# Editing a minibinder against a ketosteroid isomerase-like protein

A tyrosine stood out on a helix of the target, a ketosteroid isomerase-like protein from Nocardiopsis, offering a binder both a ring to lean on and a hydroxyl to hydrogen-bond with. All structures and outcomes here were predicted by computer rather than measured, and real binding may differ.

Target sequence: MRSQARAPDITAGDVAATIGAEHVRLSYHYLDQADMEGYMSLLDPEARLHHPGHPVSRGPDEAAAAMESLAYTRGRHRIFKTVSEGDTVAAIGRFTGRAAPFGNTYETEFVDVFTLSGHGLLLSCRRFCWNGRN

Starting binder, 84 residues: SKKKEFKQRAKHIVDILDLLIEKLEENGGEISIEELNKREEKVKTLDKIFKMLQKELGDKELEKKFEEKAKKLDELFKELKKKK

The predicted pose of the binder on its target:
Amino acid sequence: MRSQARAPDITAGDVAATIGAEHVRLSYHYLDQADMEGYMSLLDPEARLHHPGHPVSRGPDEAAAAMESLAYTRGRHRIFKTVSEGDTVAAIGRFTGRAAPFGNTYETEFVDVFTLSGHGLLLSCRRFCWNGRN
Amino acid sequence: SKKKEFKQRAKHIVDILDLLIEKLEENGGEISIEELNKREEKVKTLDKIFKMLQKELGDKELEKKFEEKAKKLDELFKELKKKK
Repeated sequence: MRSQARAPDITAGDVAATIGAEHVRLSYHYLDQADMEGYMSLLDPEARLHHPGHPVSRGPDEAAAAMESLAYTRGRHRIFKTVSEGDTVAAIGRFTGRAAPFGNTYETEFVDVFTLSGHGLLLSCRRFCWNGRN
Repeated sequence: SKKKEFKQRAKHIVDILDLLIEKLEENGGEISIEELNKREEKVKTLDKIFKMLQKELGDKELEKKFEEKAKKLDELFKELKKKK
């Protein structure tokens, strides 16, 4: 529901909370551009990310390092659908990437389940993958 | 600082407009009139939020970027709605 009910005094916190699902989509865009400052700026300082093949990442610095290690900054994310309820956003998509520069390409289909902070920042992510390469 | 946070959020909004433009250019013809209206309302909300942030920031470069992308979105919405 895009509401106009509280036009006069929208706080920065209200701003972030109302666009949380857009922040999820934006996070993939930043990864596709290898914009790690952008990616980190969307993460809550207490963020926890769980991706197959990598230990849990705690906070923006570890998360950025994990995305680089998993090569999610060397490819393209296509998000087919997002589903939102409360502070939870599920993103259904596919990552097409390369293991290294000039290496073989691969595709991984995934569902990412995010939780959002009260400010709409990414507080947690758990990726579920299938079809081999995680 | 609050100004640093406000700037980051304003930059996020500008980038969100880019994503909206990209999706409309790629798949706009397949989007229903109802969904186009929903996205238009989202852009109006983003505009309101951006203007609130700019009252504290006064960042002319970000404002120029926002206005450019908002104008492009307005043109895209008009064109896509005419085809329905």

That tyrosine, Y30, lay near target L26, S41 and L42. On the binder's first helix, H12 touched all four and hydrogen-bonded to S41, D15 hydrogen-bonded to Y30, and L19 rested against target L26 and H29. On the second helix, K42 formed a salt bridge with target E22, while L46, I49 and M52 met target I19, V15 and I10, respectively.

Each mutant was made from, and compared with, the best design so far, called the reference. Edits carried forward only when a mutant became the reference.

## R9L/K48A

R9L/K48A scored far below the starting design. Binder R9, on the first helix, had only grazed target H119 and L121, and K48, on the second, had grazed target I10. The mutant could not be placed reliably on the target. Both edits removed a positive charge, but such faint contacts did not explain so large a loss.

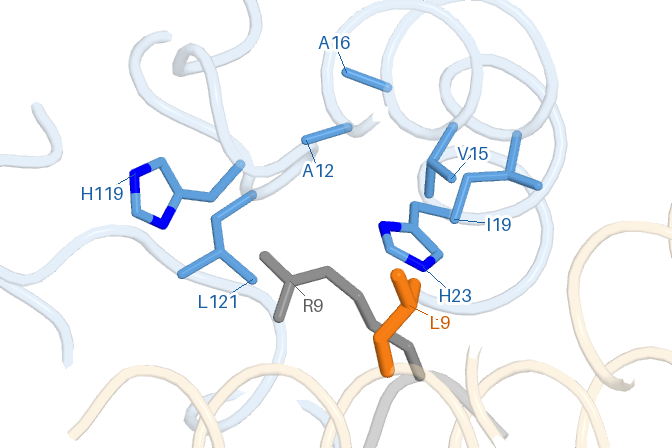
R9L near target H23, H119 and L121, with the old side chain in gray, the new one in orange and target residues in blue. Here and below, any dashes link polar atoms that lie close in one sampled model; the description keeps to bonds found in a majority of the models.

## L19D/I49F

The predicted effect of L19D/I49F was strongly negative. Binder L19 had covered target L26 and H29, and I49 had met target V15; afterwards no dependable binding arrangement emerged. A carboxylate is costly to bury against leucine, and phenylalanine needs more room than isoleucine, so either edit could have been responsible.

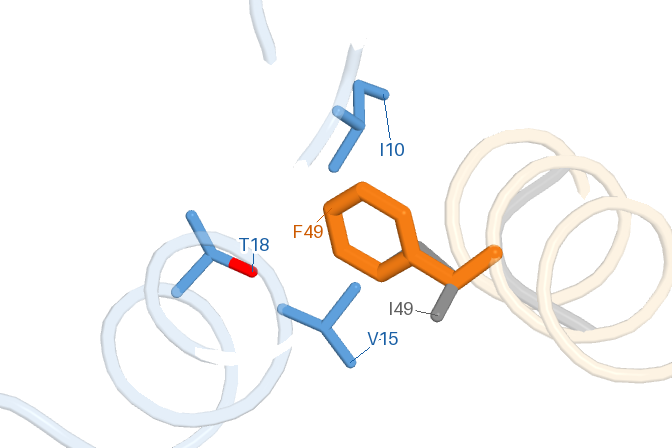
I49F, laid onto the earlier design's pose, beside target I10, V15 and T18.

## R9I/M52L

R9I/M52L also scored far below the reference. Isoleucine at binder position 9 gave up arginine's light touch on target H119 and L121. On the second helix, L52 kept target I10 and added A7, while binder I49 gained target T18. With so little visibly lost, the contacts left the result unexplained.

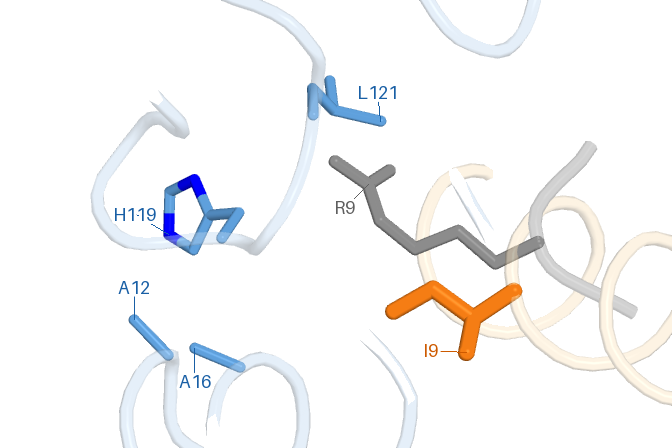
R9I with target A12, A16, H119 and L121.

## T45I/I49V

T45I/I49V scored above the starting design and became the reference. On the second helix, T45 had made no lasting contact, whereas I45 nestled against target I10, V15 and T18. The smaller V49 met target I19 instead of V15. The binder shifted: its Q8 gained a hydrogen bond to target S41, I16 reached target L26, and M52 left target I10. Replacing a hydroxyl with hydrocarbon plausibly suited this mostly nonpolar patch, although neither edit was tested alone.

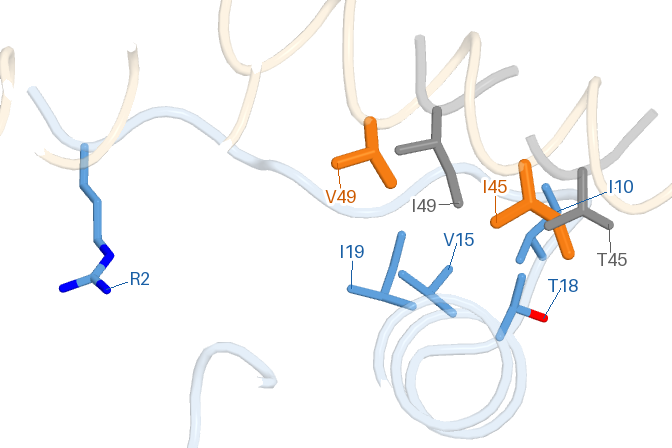
T45I/I49V among target I10, V15, T18 and I19.

## R9K/I45V

For R9K/I45V, the predicted effect was negative. Binder K9 brushed target H119, as arginine had, and also H23. V45 kept target T18 but no longer reached I10 or V15, and the binder moved, bringing its L46 against target I19. Valine, one carbon smaller than isoleucine, may have been too short to span the patch, though the lysine could also have contributed.

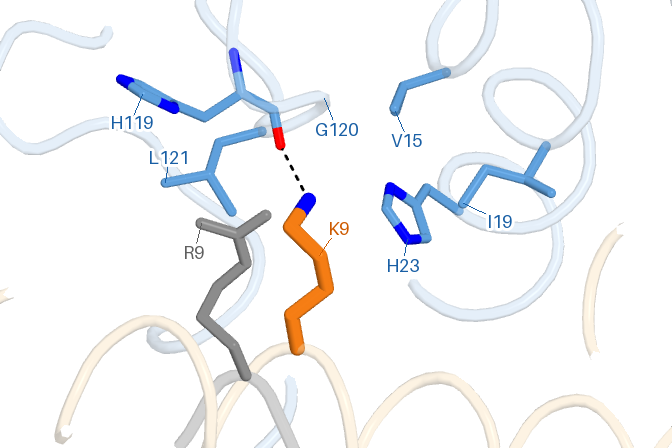
R9K near target H23, H119 and L121.

## D15N/L19V

D15N/L19V, both on the first helix, scored below the reference. N15 preserved the hydrogen bond to target Y30 and the contact with L26, but stopped packing against the tyrosine. Binder L19 had been lying against target R25 and H29, and V19 reached only H29. Thinner packing at both positions was a likely cause, and a new hydrogen bond from binder H12 to target Y30 did not make up the loss.

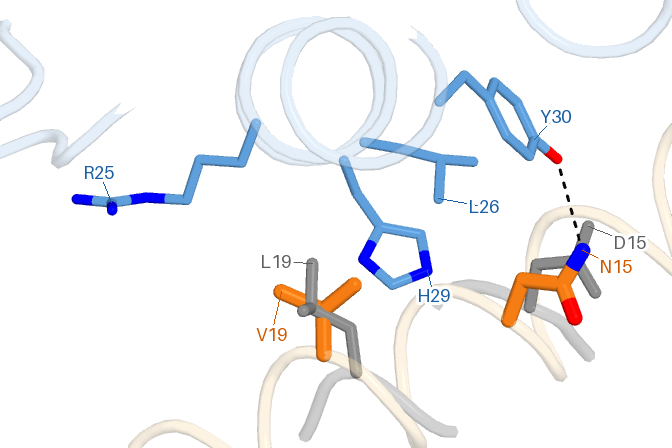
D15N/L19V facing target R25, L26, H29 and Y30.

## L19Q/L46I

L19Q/L46I had a large negative predicted effect. Binder Q19 held on to target H29 but lost R25, while position 46 skimmed target I19 both before and after. A polar amide may have been a poor substitute for leucine against the hydrocarbon stem of arginine. The branched I46 could also have strained the second helix.

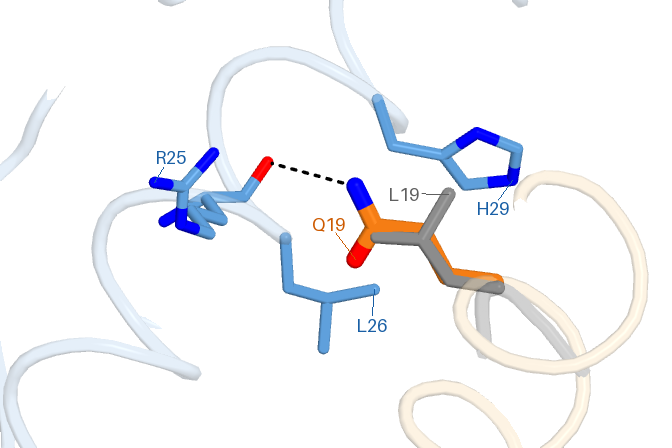
L19Q beside target R25, L26 and H29.

## H12A/I45Y

The mutant H12A/I45Y scored far below the reference. Binder H12 had fitted against target L26, S41 and L42 and hydrogen-bonded to S41; alanine made only glancing contact with L26 and Y30. The bulky Y45 retained target V15 and T18 but lost I10. The binder shifted, and its Q8 also lost the bond to target S41. Both helices had been disturbed, so the damage could not be assigned to one edit.

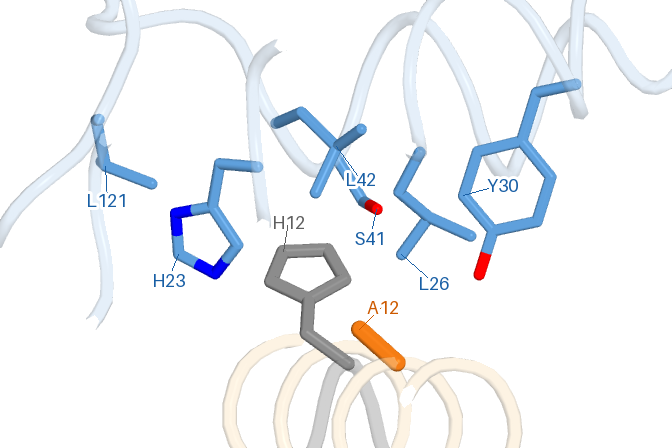
H12A amid target L26, Y30, S41 and L42.

## Q8I/D18Q

The predicted effect of Q8I/D18Q was positive, and these first-helix edits joined T45I/I49V in the reference. Binder I8 gave up glutamine's hydrogen bond to target S41 and scarcely touched that serine. Position 18 had no persistent target contact as either residue. The contacts did not account for the gain, though glutamine generally favors a helix more than aspartate does.

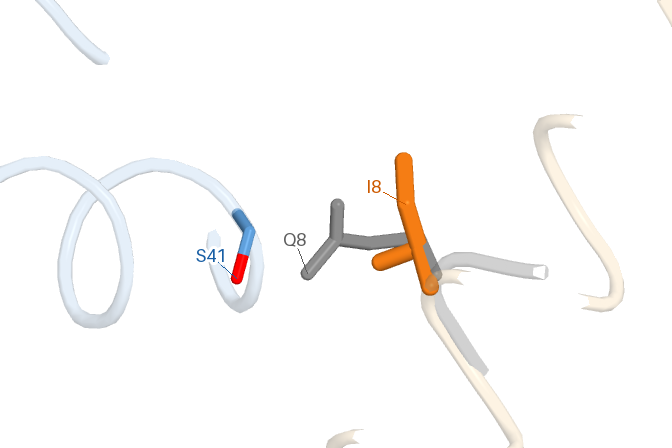
Q8I next to target S41.

## K23R/K48E

K23R/K48E scored about level with the reference and was not kept. On the first helix, R23 added packing against target R25 but, like lysine, placed one positive charge near another. Binder E48 gained a contact with target I10, while H12 lost one with target Y30. These changes may have offset each other or simply mattered little.

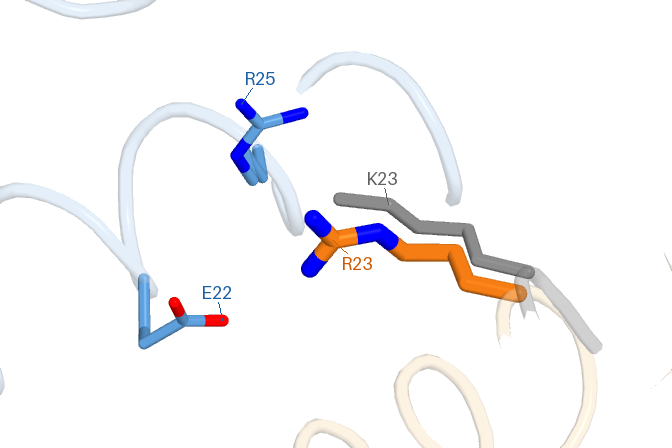
K23R with target E22 and R25.

## I16F/E22R

I16F/E22R, in the binder's first helix, scored below the reference. I16 had bridged target E22 and L26, but F16 kept only target E22. The binder's own residue 22 lost its faint contact with target H29. The binder moved, its F6 and R9 meeting target A12, and the salt bridge from K42 to target E22 broke. One reading is that the ring did not fit the space isoleucine had filled.

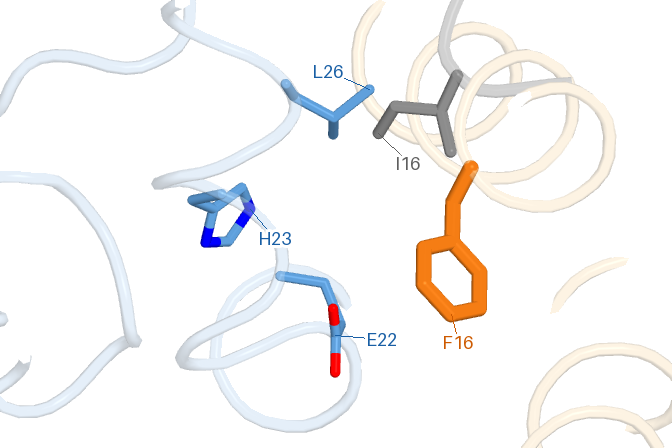
I16F beside target E22, H23 and L26.

## H12Y/D15M

With H12Y/D15M, the predicted effect was strongly negative. Binder H12 and D15 had hydrogen-bonded to target S41 and Y30, respectively, and both had leaned on L26. The mutant's position on the target was too uncertain to interpret. Methionine cannot stand in for aspartate as a strong hydrogen-bond acceptor, and tyrosine may have been too large for the histidine's place.

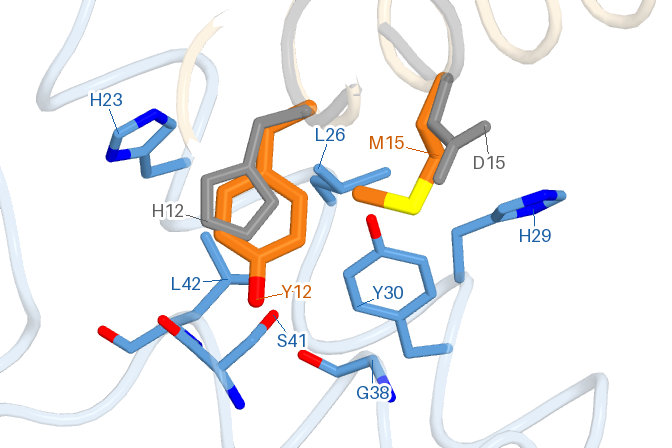
H12Y/D15M, laid onto the earlier design's pose, with target L26, Y30, S41 and L42.

## L19F/L46S

L19F/L46S scored far below the reference. Binder F19 met target R25 and H29 just as leucine had, and S46 still grazed target I19, so the contacts offered little explanation. The rigid ring may have fitted poorly, or the small, polar serine may have weakened the binder's second helix.

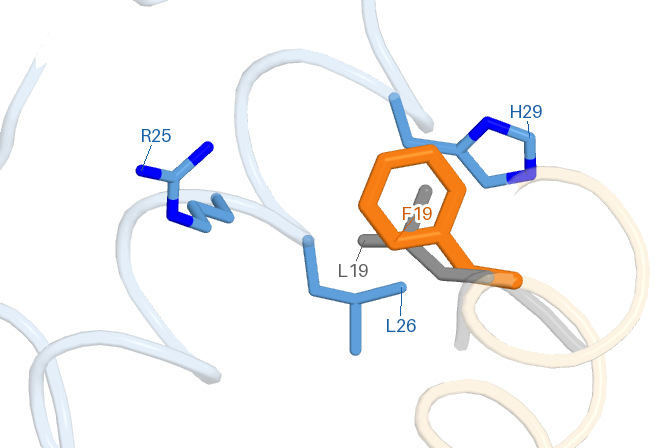
L19F facing target R25, L26 and H29.

## L20F/K42P

The predicted effect of L20F/K42P was negative. On the first helix, F20 pressed against target E22, which leucine had hardly reached. P42, however, lost lysine's packing and salt bridge with that glutamate and only brushed target T18 and E22. Proline carries no charge and tends to disrupt helices, which probably outweighed any added packing.

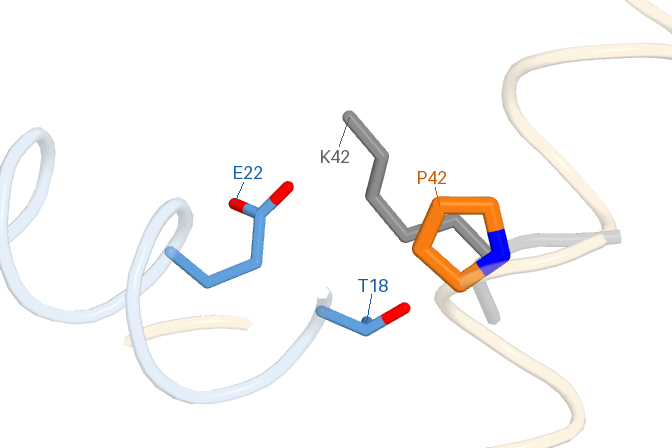
K42P near target T18 and E22.

## L19M

L19M scored above the reference and was carried forward. Where leucine had touched target R25 and H29, methionine touched both and L26 as well. Elsewhere, binder E5 gained a hydrogen bond to target H119. This gain belonged to a single edit, and it suggested that a long, flexible, nonpolar side chain followed the target helix better than a branched one.

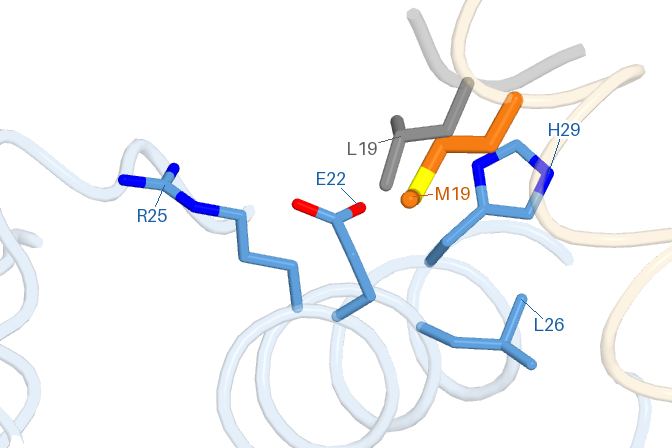
L19M among target E22, R25, L26 and H29.

## H12D

H12D scored far below the new reference. Aspartate kept histidine's contacts with target L26 and L42 and its hydrogen bond to S41, and added a bond to Y30. Yet the binder shifted, losing the bond from its E5 to target H119 and a salt bridge from its E26 to target R76. Holding a charge beside two leucines may have cost more than the extra bond returned.

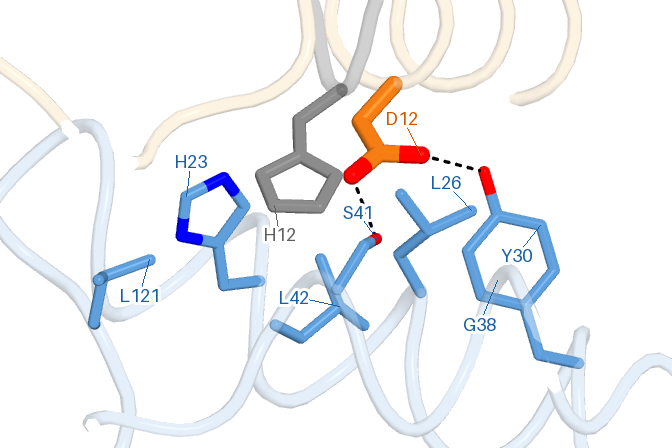
H12D surrounded by target L26, Y30, S41 and L42.

## H12A

On its own, H12A had a large negative predicted effect. Alanine lost the hydrogen bond to target S41 and the snug fit against L26, S41 and L42, merely skimming L26 and Y30. As the binder moved, its D15 left target L26 and its I45 left target V15. The histidine therefore appeared to help position both helices.

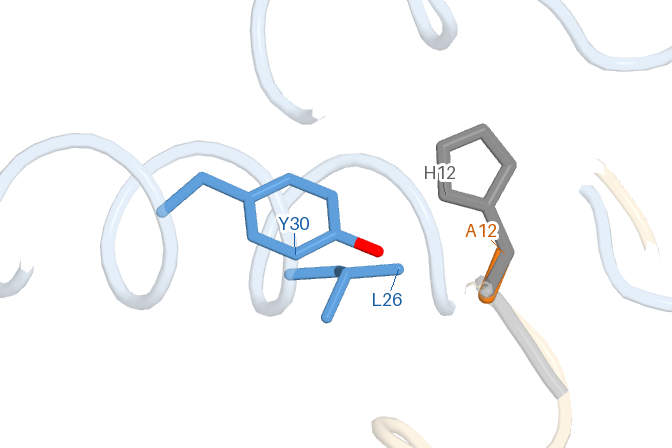
H12A with target L26 and Y30, the old binder laid onto the new pose.

## E5H/H12L

E5H/H12L scored far below the reference. Binder H5, early in the first helix, still touched target H119 but lacked glutamate's hydrogen bond. L12 lay against target H23, L26, Y30 and L42 but could not bond to S41. Broad nonpolar contact apparently did not replace the lost polar interactions, although the two edits' shares could not be separated.

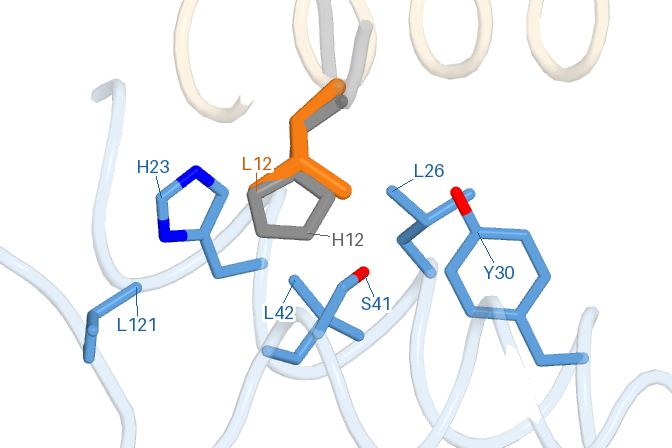
H12L amid target H23, L26, Y30, S41 and L42.

## The final design: Q8I/D18Q/L19M/T45I/I49V

The best design overall was the L19M mutant, which also carried T45I/I49V and Q8I/D18Q. It scored far above the start, and its interface was predicted with confidence.

Final sequence: SKKKEFKIRAKHIVDILQMLIEKLEENGGEISIEELNKREEKVKILDKVFKMLQKELGDKELEKKFEEKAKKLDELFKELKKKK

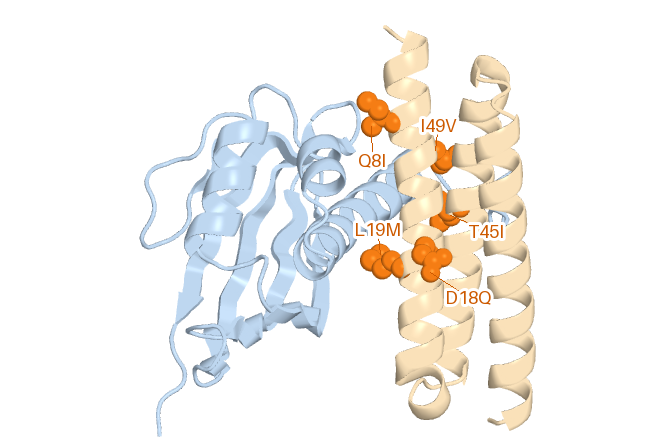
The final complex, with the target in pale blue, the binder in pale orange and side chains that differ from the start as orange spheres.

## What this target wants from a binder

On the binder's first helix, the predictions favored histidine at position 12, combining packing on target L26 and L42 with a hydrogen bond to S41. They favored flexible, nonpolar methionine at 19, across target R25, L26 and H29. Single edits supported both choices. Paired edits pointed, less firmly, to aspartate at 15 for target Y30 and isoleucine at 16 for target E22 and L26. Binder E5 and E26 added polar links to target H119 and R76.

On the second helix, the favored design had lysine at 42 opposite target E22, isoleucine at 45 over target I10, V15 and T18, and valine at 49 against target I19.

The predictions argued most clearly against replacing binder H12, even with a residue that made more hydrogen bonds. Mutants also fared worse with charged, polar, shorter or aromatic residues at 19, rings at 16, 45 or 49, valine at 45, proline at 42, or the replacements tried for R9 and L46. Each of those came with a second edit, so they remain cautions rather than rules.